# Fitting a minibinder to the helical surface of CbpM

The site on CbpM, a chaperone modulatory protein from Saezia sanguinis, posed a problem of mixed chemistry. Its helices exposed leucine, isoleucine and methionine beside acidic and basic residues, so a partner had to cover nonpolar surface without stranding charges away from water.

Target sequence: MNKTTVSATLISTTDPVNADDLAHLCGVQRDWVIRVVEVGILQPMQNTDISQWQFVSQDIARALEARRLEHLLNTNLDAVAMLMELSQEIRRLKSLLQTHGLPY

Starting binder, 92 residues: DDDDDDDDDDDDDEDDEKNRRKFLEILEKQVRILFRLLREVLALPEISEEERRDIREFRRRIKKLFKASVKSGDFSGMRKYLRRYRERRRRR

In silico complex, binder last:
Amino acid sequence: MNKTTVSATLISTTDPVNADDLAHLCGVQRDWVIRVVEVGILQPMQNTDISQWQFVSQDIARALEARRLEHLLNTNLDAVAMLMELSQEIRRLKSLLQTHGLPY
Amino acid sequence: DDDDDDDDDDDDDEDDEKNRRKFLEILEKQVRILFRLLREVLALPEISEEERRDIREFRRRIKKLFKASVKSGDFSGMRKYLRRYRERRRRR
Repeated sequence: MNKTTVSATLISTTDPVNADDLAHLCGVQRDWVIRVVEVGILQPMQNTDISQWQFVSQDIARALEARRLEHLLNTNLDAVAMLMELSQEIRRLKSLLQTHGLPY
Repeated sequence: DDDDDDDDDDDDDEDDEKNRRKFLEILEKQVRILFRLLREVLALPEISEEERRDIREFRRRIKKLFKASVKSGDFSGMRKYLRRYRERRRRR
């Protein structure tokens, strides 16, 4: 049941998902979710125990991006996390320049 | 006799080098974009002197970390610095 909700209806939900749901959404194992939290790609809303971790739609998008980069580059999650931090800063600077009327 | 095992080993080594080159190409492009954007932000008259100082230090540190990370193959230091910079910026 829960696994089939990924294909059509998850985009419309704002409710947090747990680590197992996130793994299913990304087509990965639970250990992968632990790794992306360890390297800082994701920061769960509750970070004391994996059974209590909650992820929102922004986290799902970041996890999918991380998975895509991992596959595309066949590299480790530390390198992927670094690229994602870099991309985030680039997006911030583009937005800042756009606020001042400059193209990015 | 299995020359295929040797060919598979060679293919693995070549795939690793190809993946490393692809990764470095993307990284170098992103760093070039970052520095271009930082130059444009530094040219804005509205930013404070504190922001200018932070941006110049960030640029200096990223250039140093990028060179060191490419040489070592270890990107954890650059990752951690980027995160700390983002966190410091939020607290201002």

All structures here were modelled, and every effect on binding is a prediction drawn from them, not a measurement. Each design was made from and compared with the reference, the best binder so far, which was initially the starting sequence.

## L27E, L44K and F58V

Together, L27E, L44K and F58V made predicted binding much weaker. Binder Glu27 lay against target Met82 and Leu83, as leucine had, putting a charge on nonpolar surface. Binder Lys44 lost target His100 and only grazed Leu97, while binder Val58 gave up phenylalanine's contact with target Glu89. Burying the carboxylate was plausibly costly, but no change was isolated. The reference stayed.

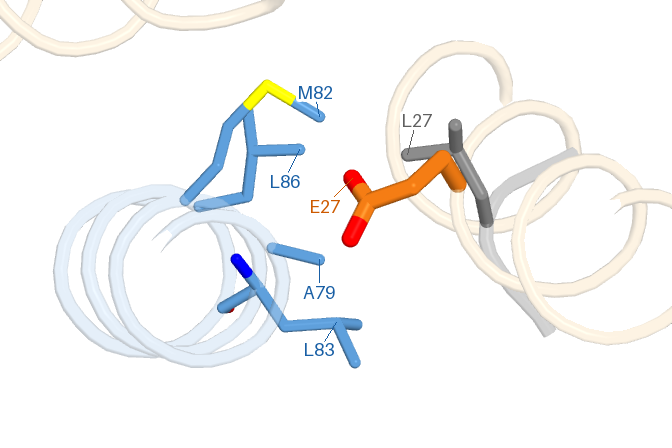
L27E beside target Ala79, Met82, Leu83 and Leu86, with the old side chain gray, the new one orange and target residues blue. Dashes in these pictures mark polar contacts in a single prediction; the description keeps to bonds found in a majority of the models.

## K22L

K22L left predicted binding about the same and was not kept. In the binder's first helix, Lys22 had hydrogen-bonded to the backbone of target Leu72 and rested on Leu73. Leucine retained only the nonpolar contact, suggesting that the bond added little or was offset.

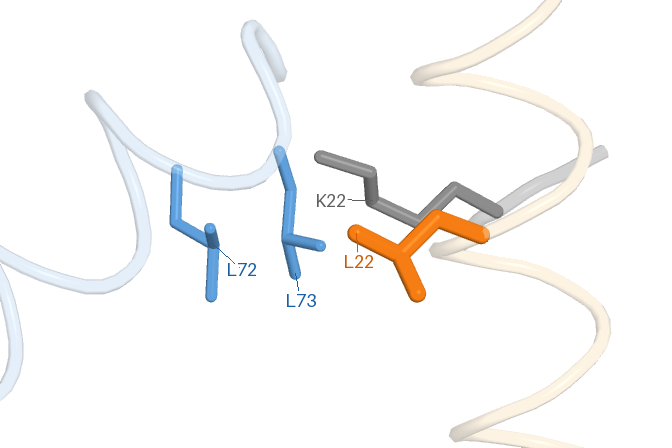
K22L with target Leu72 and Leu73.

## E87T

With E87T, predicted binding was essentially unchanged. Glu87, in the binder's third helix, had merely brushed target Gln43, and threonine made no lasting contact. There was apparently little to lose, and the reference stood.

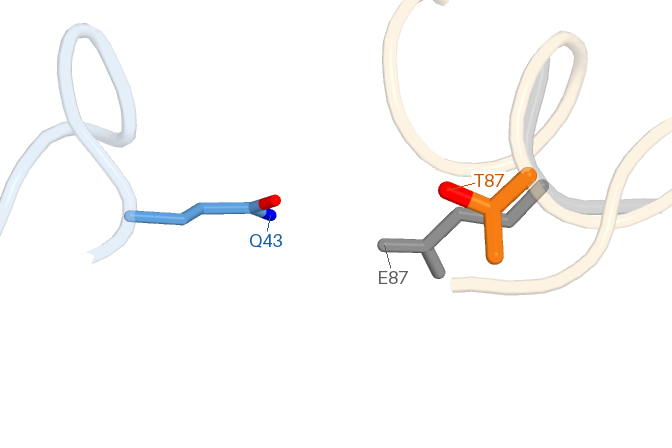
E87T near target Gln43.

## L37W

Predicted binding became weaker with L37W, which was discarded. Leu37, in the binder's first helix, had nestled among target Ile90, Leu93, Lys94, Leu97 and Tyr104. Tryptophan reached only Leu93 and Leu97. Its broad, rigid ring probably could not settle where the branched leucine fitted, so a larger side chain made a narrower range of contacts.

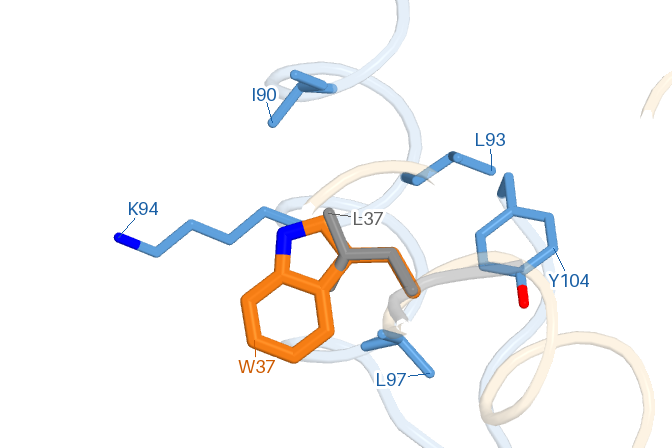
L37W among target Ile90, Leu93, Lys94, Leu97 and Tyr104.

## E87D

E87D made no appreciable difference to predicted binding. Binder Asp87 preserved the charge but lost the faint touch on target Gln43, while binder Arg86 gained a hydrogen bond to target Gln88. Like threonine, aspartate suggested that position 87 was peripheral, and it was not adopted.

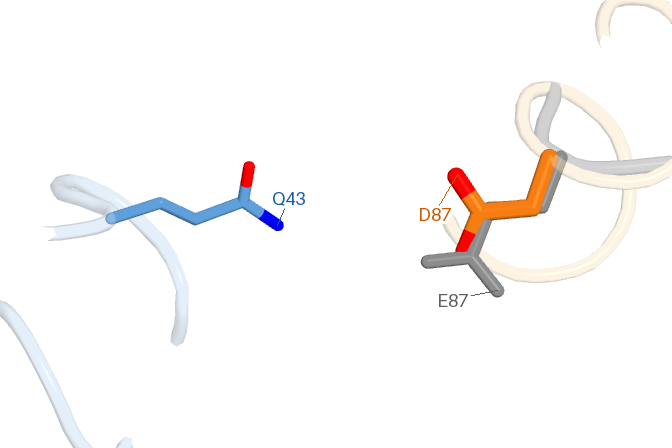
E87D near target Gln43.

## E46H

Predicted binding held level after E46H. Glu46, in a binder loop, had leaned on target His100, whereas histidine found no stable partner. Elsewhere, binder Arg79 added packing against target Asp78. The loop contact seemed dispensable, and the reference remained.

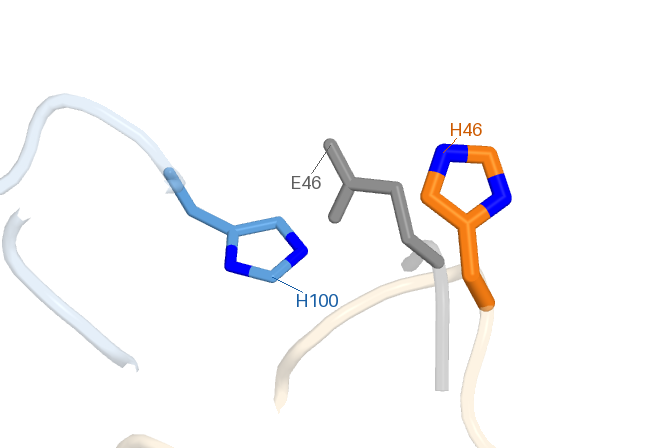
E46H near target His100.

## V41I, E46Y and L82Y

The combination of V41I, E46Y and L82Y gave weaker predicted binding and was dropped. Binder Ile41 kept valine's contacts with target Leu96 and Leu97, and binder Tyr46 added a hydrogen bond to target His100. In the binder's third helix, Leu82 had covered target Glu85 and Leu86. Tyrosine left Leu86, touched Met82, Glu85 and Glu89, and hydrogen-bonded to the last.

Meanwhile, binder Leu34 lost target Leu86 and Ile90, and binder Leu27 lost target Met82. Disturbed nonpolar packing may have outweighed the new bonds, though no single change could be blamed.

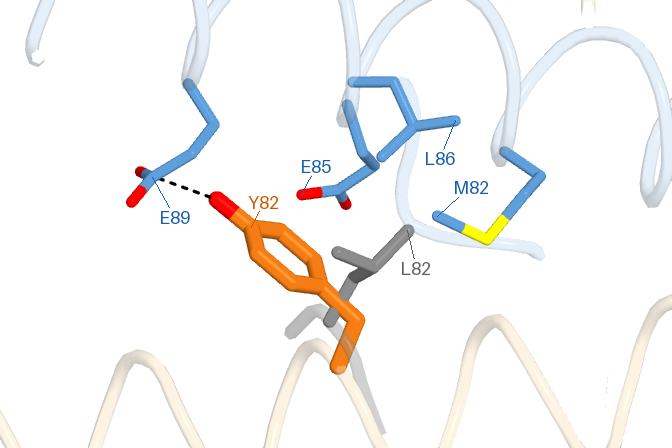
L82Y with target Met82, Glu85, Leu86 and Glu89.

## Q30H, I33S and R79H

Q30H, I33S and R79H together left predicted binding similar. Binder His30 kept glutamine's contacts with target Leu86 and Ile90, reached Leu83 and hydrogen-bonded to Ser87. Binder Ser33 largely withdrew from target Ile90. Binder His79 still touched target Ala81 and Met82, but lacked arginine's salt bridge to Asp78 and its hold on Val39. Gains and losses may have cancelled, and none of the changes was kept.

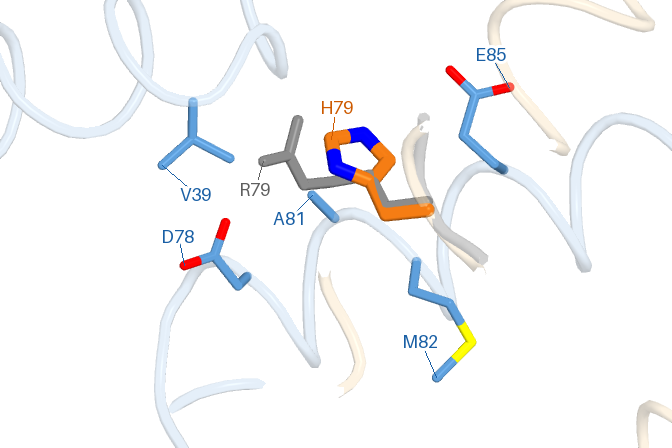
R79H with target Val39, Asp78, Ala81, Met82 and Glu85.

## L44R

L44R had no clear effect on predicted binding. In the binder loop, Leu44 had touched target Leu97 and His100. Arginine lost His100 but stayed against Leu97 and hydrogen-bonded to its backbone. A charge was evidently tolerable at this edge, though the reference was not replaced.

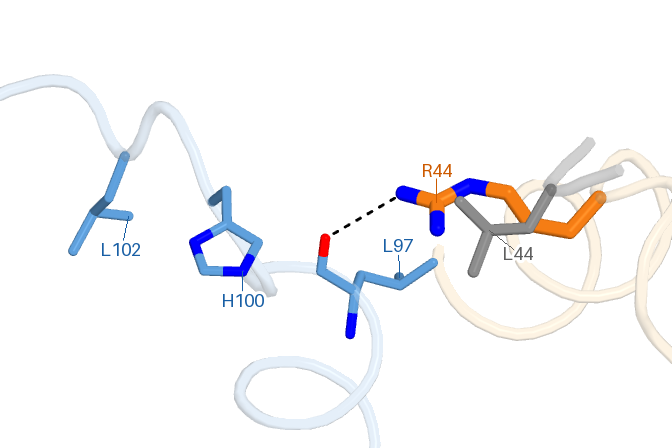
L44R near target Leu97, His100 and Leu102.

## L44N, E46N and S76R

Predicted binding was again comparable with L44N, E46N and S76R. Both binder asparagines only skimmed target His100, with Asn44 also grazing Leu102 and no longer covering Leu97. Binder Arg76 rested against target Asp78, which serine had scarcely reached. Either the loop contacts mattered little or the arginine compensated. The reference stayed.

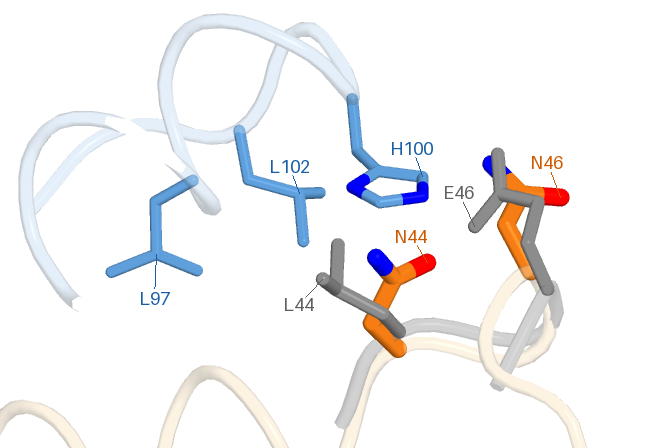
L44N and E46N near target Leu97, His100 and Leu102.

## R86V

R86V left predicted binding roughly where it had been and was not retained. Binder Arg86 had formed a salt bridge with target Glu85 and touched Gln88, whereas valine only brushed Glu89. Contacts also shifted along the binder's first helix, where Gln30 gained a hydrogen bond to the backbone of target Leu83 and Leu34 lost packing. The salt bridge appeared replaceable, perhaps because water competes well for such charges.

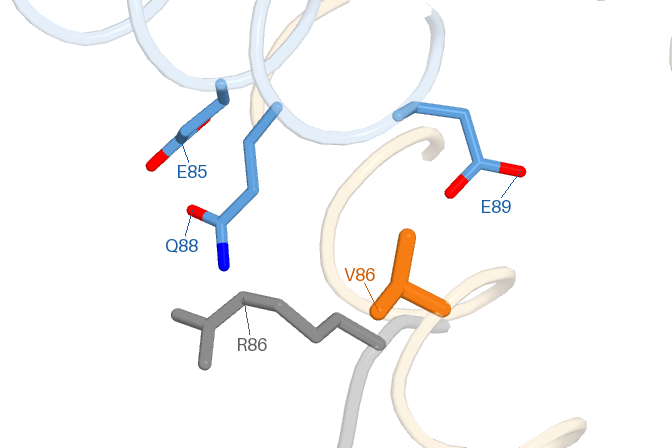
R86V with target Glu85, Gln88 and Glu89.

## I26V, L82I and E87M

I26V, L82I and E87M produced no real shift in predicted binding. Binder Val26 touched target Leu83 in place of Leu73, and binder Met87 had no consistent partner. Binder Ile82, unlike the earlier tyrosine, preserved leucine's contacts with target Glu85 and Leu86, consistent with an aliphatic side chain suiting that spot. The reference was unchanged.

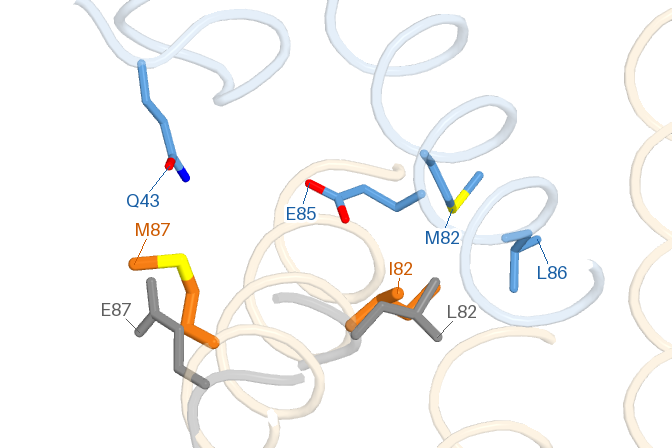
L82I and E87M with target Gln43, Met82, Glu85 and Leu86.

## R83Q

R83Q made predicted binding stronger and became the reference. In the binder's third helix, Arg83 had hydrogen-bonded to the backbone of target Val39, touched Gly40 and formed a salt bridge with Glu85. Glutamine kept the backbone bond and lay against Glu85 without the charge pairing, while binder Arg79 added packing on target Asp78. The contacts alone did not explain the gain, although a neutral amide may have been cheaper to remove from water.

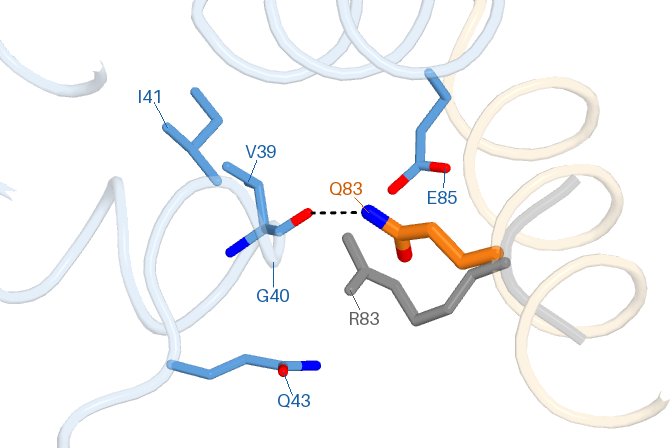
R83Q with target Val39, Gly40, Ile41, Gln43 and Glu85.

## N19D, L27A and L44I

Added to that reference, N19D, L27A and L44I gave stronger predicted binding, and all were carried forward. Binder Asp19 gained a hydrogen bond to target Asn74, which asparagine had simply touched. Binder Ala27 drew back from target Met82 and Leu83 without placing a charge there, as glutamate had. Binder Ile44 kept target His100 and traded Leu97 for Leu102.

Elsewhere, binder Gln83 gained a hydrogen bond to target Glu85, and binder Arg79 lost its bond to the backbone of target Val39. The credit belonged to the combination, since no change was tested alone.

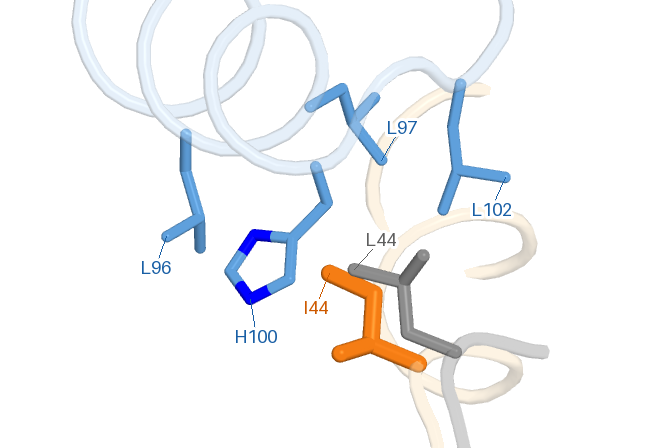
L44I with target Leu96, Leu97, His100 and Leu102.

## R79A, R86K and R89I

With R79A, R86K and R89I, predicted binding was little altered, and the reference held. Binder Ala79 still touched target Ala81 and Met82 but lost Val39 and the salt bridge to Asp78. Binder Lys86 kept the bridge to target Glu85 and hydrogen-bonded to Gln88, but approached the like charge of Arg62. Binder Ile89 stayed against target Arg92 without arginine's positive charge. The electrostatic effects may have balanced.

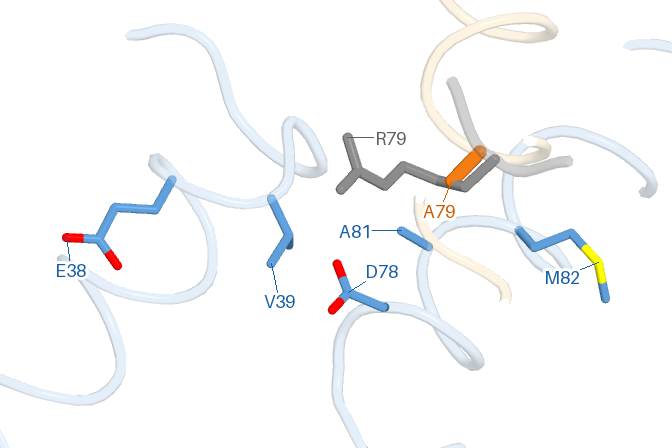
R79A with target Glu38, Val39, Asp78, Ala81 and Met82.

## R79N

R79N alone left predicted binding much the same and was not adopted. Binder Asn79 gave up the salt bridge to target Asp78, kept contact with Ala81 and Met82, and hydrogen-bonded to the backbone of Val39. Binder Gln83 lost its bond to target Glu85. As histidine and alanine had hinted, position 79 did not seem to need a charge.

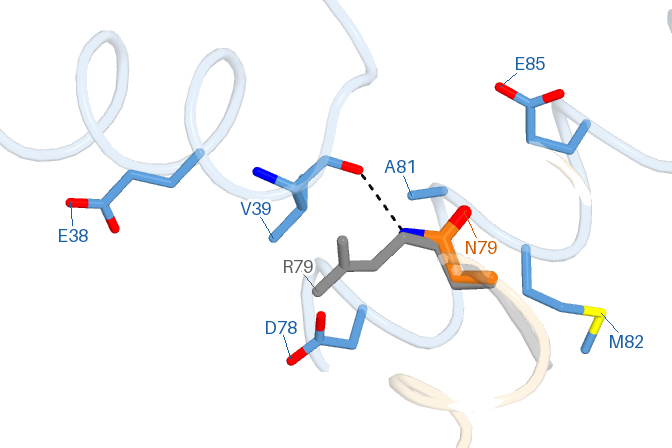
R79N with target Glu38, Val39, Asp78, Ala81, Met82 and Glu85.

## What the target wanted from a binder

The best design carried N19D, L27A, L44I and R83Q. Its interface was modelled with confidence, and its predicted binding was much stronger than that of the starting binder.

Final sequence: DDDDDDDDDDDDDEDDEKDRRKFLEIAEKQVRILFRLLREVLAIPEISEEERRDIREFRRRIKKLFKASVKSGDFSGMRKYLQRYRERRRRR

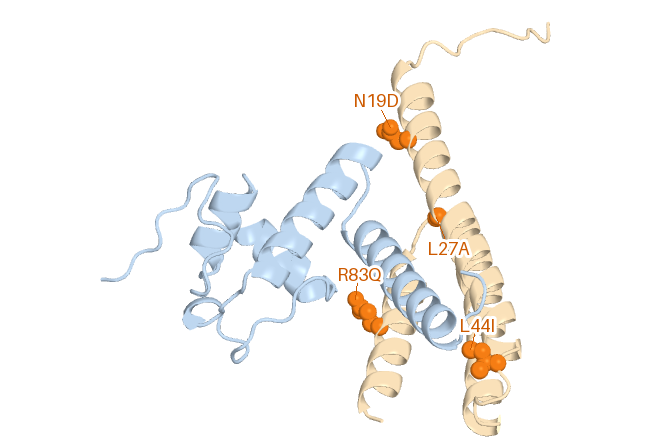
The final complex, with the target pale blue, the binder pale orange and side chains that differ from the start as orange spheres.

The predictions favored a nonpolar face along the target's helical stretch from Ala79 to Leu97. Binder Phe23, Leu34, Leu37, Leu38, Val41, Phe75, Met78 and Leu82 supplied much of it, although most were never varied. Leucine was preferred to tryptophan at binder position 37, and leucine or isoleucine appeared to suit position 82.

Around that face, the predictions favored neutral glutamine at binder position 83, bonded to target Val39 and Glu85. They also favored, as a set, aspartate at 19, a small alanine at 27 and isoleucine at 44. Binder positions 22, 44, 46, 79, 86 and 87 tolerated quite different side chains, and the salt bridges tested were dispensable.

The clearest thing to avoid was a bulky ring at binder position 37. Tyrosine at 82 and a negative charge at 27 were also suspect, though each appeared only alongside other changes in a design with weaker predicted binding.